# Side-chain swaps in a nanobody against a CopG domain protein

The target was the ribbon-helix-helix protein CopG domain-containing protein from Thermoanaerobacteraceae.

Target sequence: MRKQKQFWTVVSERTFQRLRELSEETGMTITKVMLWILFEQFDYSTEIRNDYTFTTAKGHKIVAKVTDEELEKLQDLAQKHLMSVSRLVRNILYTYFFKKSE

Starting nanobody, numbered sequentially along the chain: EVQLVESGGGLVEAGGSLRLSCVASGLTFDIFSMAWFRQVPGQEREFVSHIRSVNDTTYYADSVKGRFTISRDNAKNAMYLQMNELKPDDTAVYYCAAGVSYGEPLTSSEQLRFWGQGTQVTVSS

The predicted pose of the binder on its target:
Amino acid sequence: MRKQKQFWTVVSERTFQRLRELSEETGMTITKVMLWILFEQFDYSTEIRNDYTFTTAKGHKIVAKVTDEELEKLQDLAQKHLMSVSRLVRNILYTYFFKKSE
Amino acid sequence: EVQLVESGGGLVEAGGSLRLSCVASGLTFDIFSMAWFRQVPGQEREFVSHIRSVNDTTYYADSVKGRFTISRDNAKNAMYLQMNELKPDDTAVYYCAAGVSYGEPLTSSEQLRFWGQGTQVTVSS
């Protein structure tokens, strides 16, 4: 018996546009790009930064279906960082696109 | 416009070595997983090797494992295939390809979004 779980986040316009650009370049959907960043691309040794420019009034909501294992990983990370899954994902994406250290 | 350009093919005696290169342009190279496929006329393209965009994790077809080494240099937008202990059965056109995957290696040609034109490798006995 297989269950599909979901989570959601709200991202800034800047972050959403970067997701759209990657979606076009890679051929993946915006949701798939987000999951790919979360589980394949993001370097979790990086300090996760808050998107200080984010407001819910101009945010873009993204809903993603995930496995139980994927959701559990996100929930564990969110607890470690003392924030909701939605806020954690927004901040990871912000950090990935705009604050990645090289 | 995305371009993948292979080089380094040629004629080599069995037991010899060749190094293939693939230089990419028109894409954000460091986010793409890169792969080598090969094709003998009349056959479908066959997976050879894959290197991921993150942490450079590598995958190889069983027929080449231990003899071939894939690598990448993101500063040069380049991928390489070092081919050692070449056999006549390695004779084929070798293709550079790029794609993204989620959690799985890019071992099927349908998973690759961009392809090069190919470089001929011929191994004589």

All structures and binding outcomes described here were computed, and no affinity measurement supports them.

1. The binder swaps I31M/Y102K ranked far worse than the starting design. Binder I31 had rested on target W36, while Y102 in CDR3 had lain against target K32, L35, W36, F39 and E40 and hydrogen-bonded to E70. The variant could not be placed reliably. Lysine probably suited this largely nonpolar patch beside target K32 poorly, although I31M may have contributed.

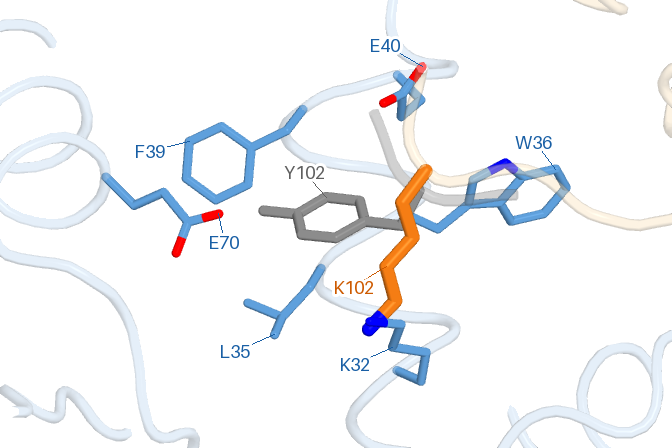
Y102K overlaid on the earlier pose near target K32, L35, W36 and E70, with the old side chain gray, the new one orange and target residues blue. Only one of the repeated predictions is pictured each time, with dashes for its possible hydrogen bonds; the description keeps to bonds found in a majority of the models.

2. Predicted binding was greatly reduced by V54L/Y102F/Q111E. Binder V54 had touched target Q41, Q111 had no stable partner, and phenylalanine lacked the hydroxyl that Y102 offered target E70. No dependable pose emerged to show which difference mattered.

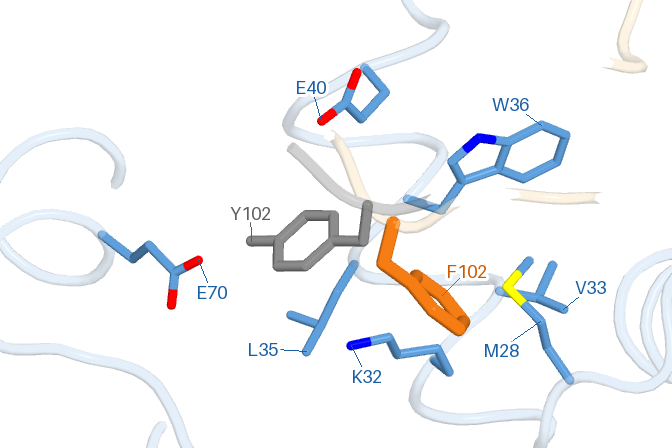
Y102F superimposed on the earlier pose, among target K32, L35, W36 and E70.

3. G103F/E104K/R113K was predicted to impair binding severely. The backbone of binder G103 had hydrogen-bonded to target E40, and binder R113 to the backbone of target E24 and E25; binder E104 had no lasting contact. Lysine may have been unable to reproduce the bonding of arginine's broad guanidinium group, but the variant gave no trustworthy pose in which to check this.

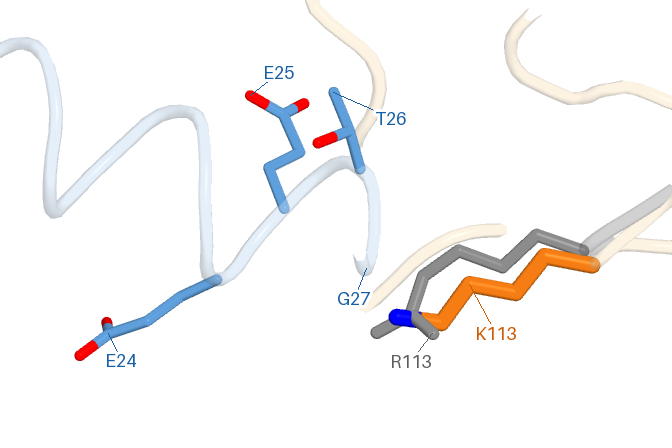
R113K laid onto the earlier pose beside target E24, E25, T26 and G27.

4. The variant D30G/R52Y/G103A ranked far below the starting design. Tyrosine removed the charge behind the salt bridge from binder R52 to target E40, and alanine restricted the backbone at binder G103, another partner of E40. Binder D30 had made no consistent contact. Disruption around E40 was therefore plausible, though the variant's placement was uncertain.

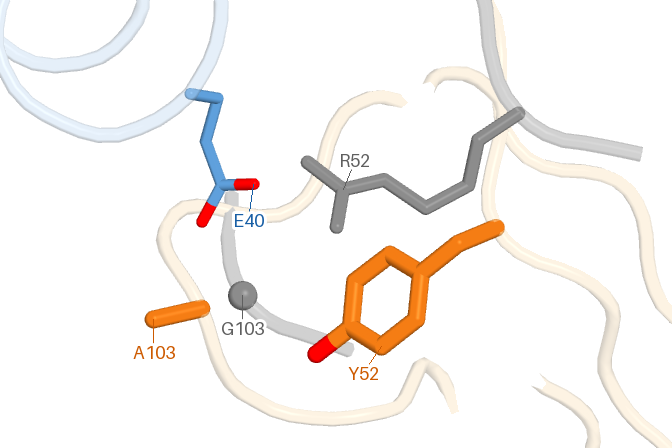
G103A and R52Y with target E40.

5. T28I/V100A/F114L was predicted to be very harmful. Binder T28 had hydrogen-bonded to target E25, which binder F114 only grazed, and V100 had nestled against target T26, M28 and W36. No reliable complex was obtained. Losing either threonine's hydroxyl or valine's nonpolar bulk could have been responsible.

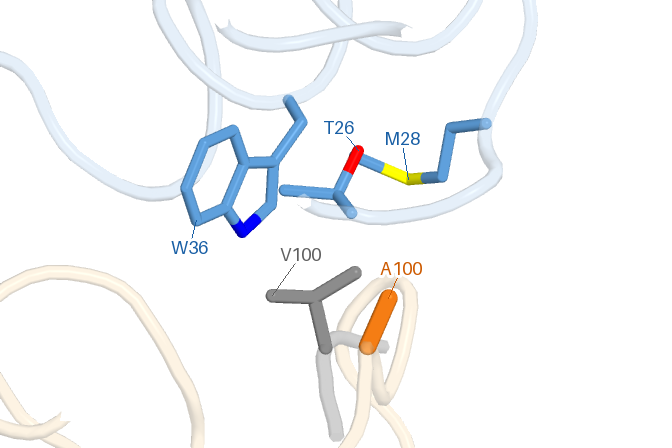
V100A overlaid on the earlier pose, facing target T26, M28 and W36.

6. S53N/Y102F/S109P ranked better than the starting design and became the current lead. Binder N53 preserved the hydrogen bond to target Q41, and P109, like the serine before it, had no stable partner. F102 stayed against target K32, L35 and W36 but gave up F39, E40 and E70. The hydrogen bond to E70 thus appeared dispensable, although the contacts did not explain the gain.

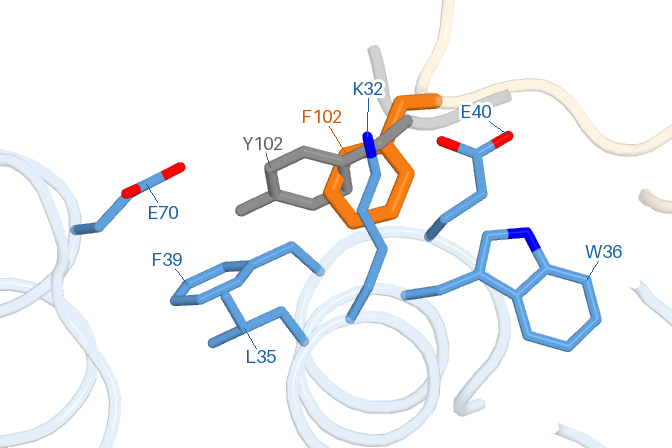
Y102F among target K32, L35, W36, F39, E40 and E70.

7. With S33D/R52K/S108R, predicted binding was improved, and all three swaps were carried forward. Binder K52 retained the salt bridge to target E40, as its positive charge allowed. Binder positions 33 and 108 had no lasting contact before or after, and V54 loosened against target Q41. Nothing in these contacts accounted for the improvement.

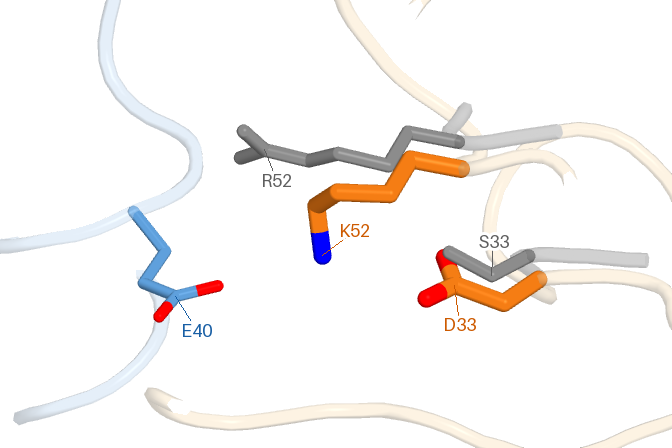
R52K and S33D with target E40.

8. V54L/T57S/S101M ranked far worse than the current lead. In that lead, binder V54 brushed target E40 and Q41, T57 had no regular partner, and the S101 backbone hydrogen-bonded to target W36. The longer methionine might have disturbed CDR3, but without a credible pose this remained conjecture.

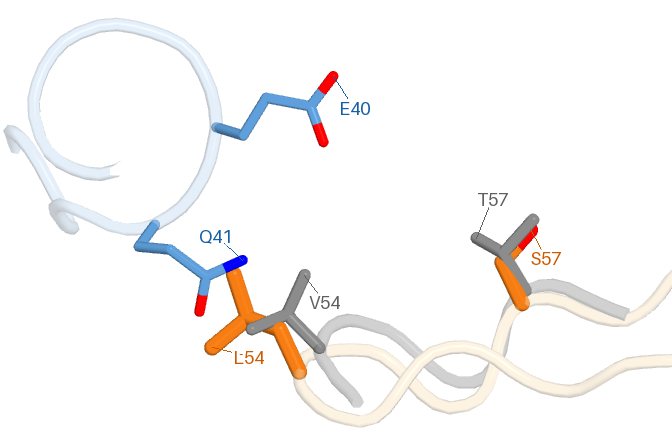
V54L and T57S superimposed on the earlier pose, with target E40 and Q41.

9. V54L/D56G was predicted to improve binding, and this variant became the current lead. Binder L54 settled against target Q41, which the shorter valine had only skimmed, while position 56 remained without a stable contact. Leucine's reach or glycine's flexibility in CDR2 could have helped. V54L had also appeared in variants 2 and 8, so its effect there could not be judged apart from the surrounding sequence.

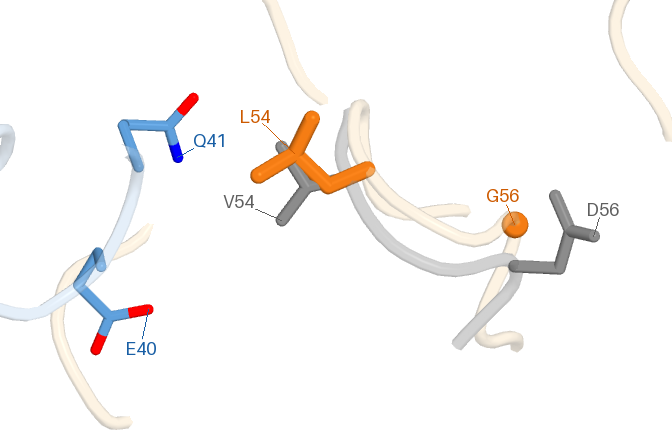
V54L and D56G with target E40 and Q41.

10. Predicted binding was sharply reduced by F32Y/K52R/F102Y. Binder Y32 kept phenylalanine's contacts with target E25 and T26 and added a hydrogen bond to E25. R52, like K52 in the current lead, made only glancing contact with target E40, and Y102 covered the same target residues as F102. The contacts left the loss unexplained, and showed that an extra hydrogen bond did not guarantee a better rank.

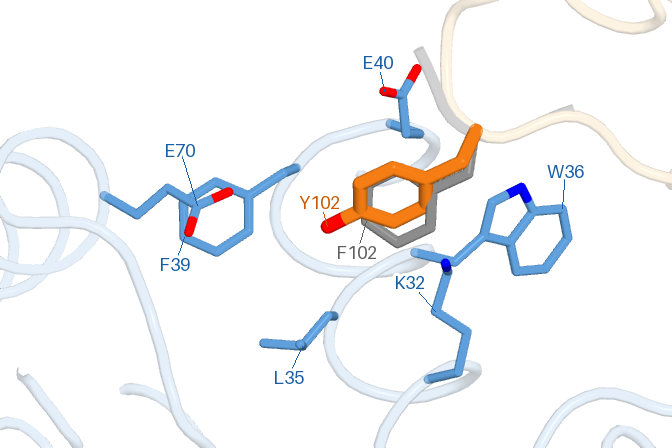
F102Y beside target K32, L35, W36 and E40.

11. The combination F32Y/F102Y/G103F ranked much worse than the current lead. Yet binder Y32 gained a hydrogen bond to target E25, Y102 gained one to target E70, and F103 lay against target F39 and E40 with its backbone bond intact. Both tyrosines were shared with variant 10, suggesting that one or both hydroxyls cost more in lost hydration than they returned, though neither was tested alone.

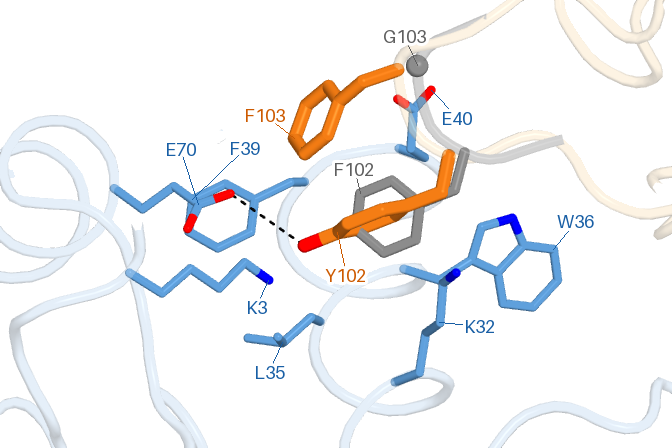
F102Y and G103F among target K32, W36, F39, E40 and E70.

12. L27M/N53S/G103P was predicted to be strongly harmful. Binder position 27 stayed marginal to target E25, and S53 lost the hydrogen bond to target Q41. Proline, which has no backbone NH, lost the bond from binder position 103 to target E40. The bond between binder S101 and target W36 also disappeared, while binder I31 closed on W36 and the F102 backbone bonded to target K32. These shifts suggested an unfavorable rearrangement of CDR3.

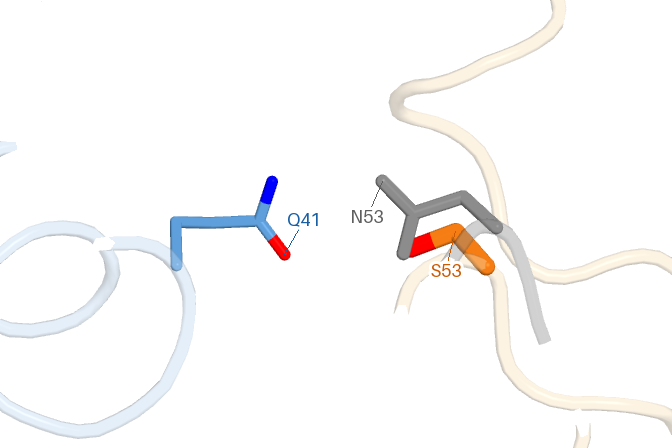
N53S next to target Q41.

13. F32Q/N53Q ranked far behind the current lead. Binder F32 had laid its ring on target E25 and T26, and N53 had hydrogen-bonded to target Q41. The variant had no well-defined pose. Removing the ring may have cost packing, and the longer amide at position 53 may have fitted Q41 poorly.

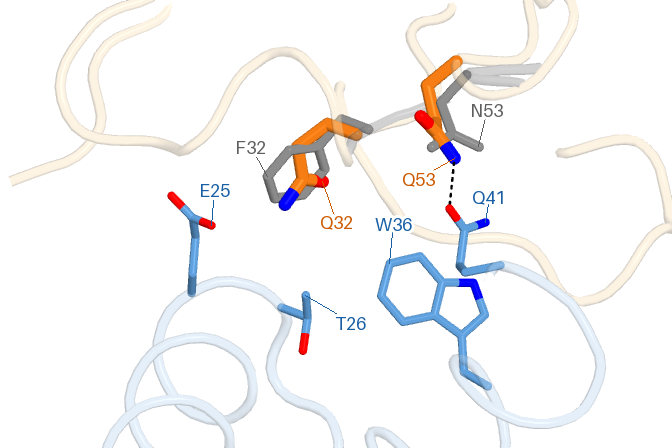
F32Q and N53Q with target E25, T26, W36 and Q41.

14. For K52N/L54T/F102H, predicted binding was greatly reduced. The swaps removed a positive charge near target E40, shortened the side chain touching target Q41, and put a smaller, polar ring where binder F102 had met target K32, L35, W36 and E40. Lost nonpolar contact was a reasonable inference, but the complex could not be modelled with confidence.

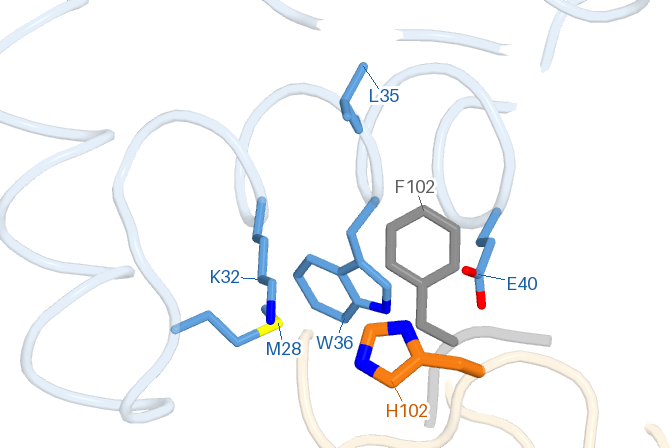
F102H among target M28, K32, L35, W36 and E40.

15. T28H/I31W/R113N was predicted to impair binding heavily. Binder T28 had bonded to target E25, I31 had lightly touched target L22, E25, T26 and W36, and R113 had reached the target backbone at E24 and E25. Tryptophan may have been too bulky or asparagine too short; no convincing pose was available to distinguish these possibilities.

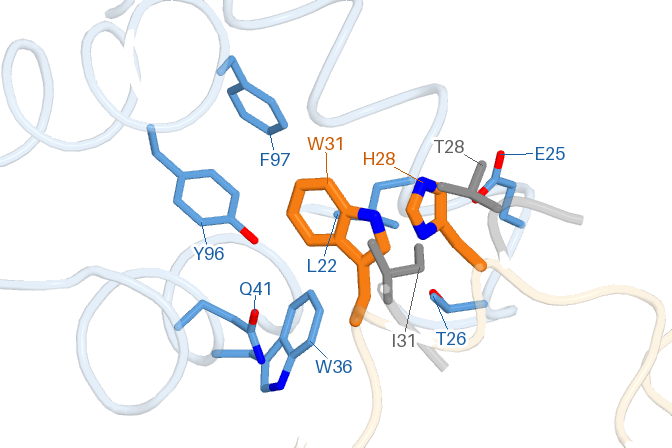
I31W and T28H with target L22, E25, T26 and W36.

16. T28H/F102E ranked far worse than the current lead. Binder H28 maintained hydrogen bonding to target E25. E102 formed a salt bridge with target K32 but abandoned L35, W36 and E40, and binder G103 lost its backbone bond to E40. Glutamate was the likelier cause, since it gave up aromatic packing and brought a negative charge toward target E40.

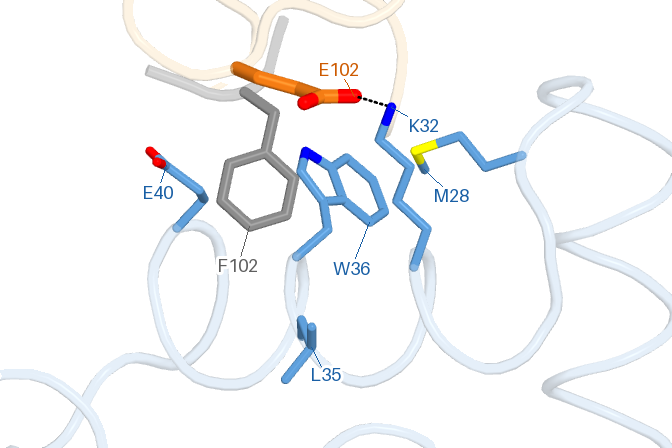
F102E beside target M28, K32, L35, W36 and E40.

The best design overall was variant 9, carrying S33D/R52K/S53N/V54L/D56G/Y102F/S108R/S109P. It ranked far better than the starting nanobody, and its interface was predicted with moderate confidence.

Final sequence: EVQLVESGGGLVEAGGSLRLSCVASGLTFDIFDMAWFRQVPGQEREFVSHIKNLNGTTYYADSVKGRFTISRDNAKNAMYLQMNELKPDDTAVYYCAAGVSFGEPLTRPEQLRFWGQGTQVTVSS

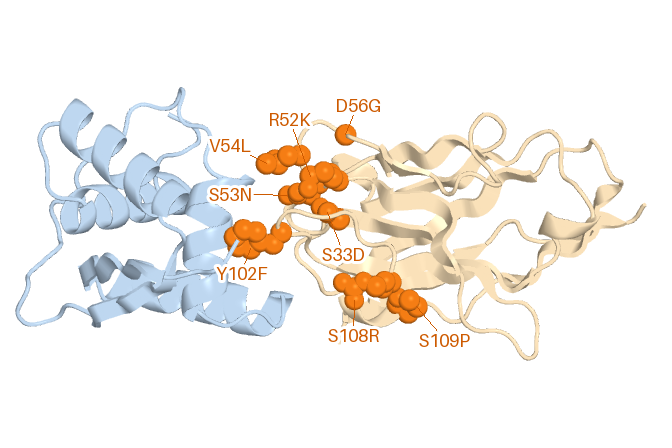
The whole final complex, with the target pale blue, the binder pale orange and side chains that differ from the start as orange spheres.

Against this target, the predictions favored a nonpolar CDR3 surface, with binder V100 on target T26, M28 and W36, and F102 on target K32, L35, W36 and E40. Small residues beside it, S101 and G103, supplied backbone hydrogen bonds to target W36 and E40. Around target E25, the favored binder offered a hydrogen-bonding side chain at 28, phenylalanine at 32 and a long arginine at 113 that reached the target backbone. At target Q41, it offered the short amide of N53 and the aliphatic L54.

The predictions disfavored variants with a charged residue or histidine at binder position 102, tyrosines at both 32 and 102, or replacements of V100, S101, G103 or R113. Because every variant combined swaps, these preferences were inferred rather than isolated. Overall, they favored preserving nonpolar packing and backbone hydrogen bonds over adding polar contacts.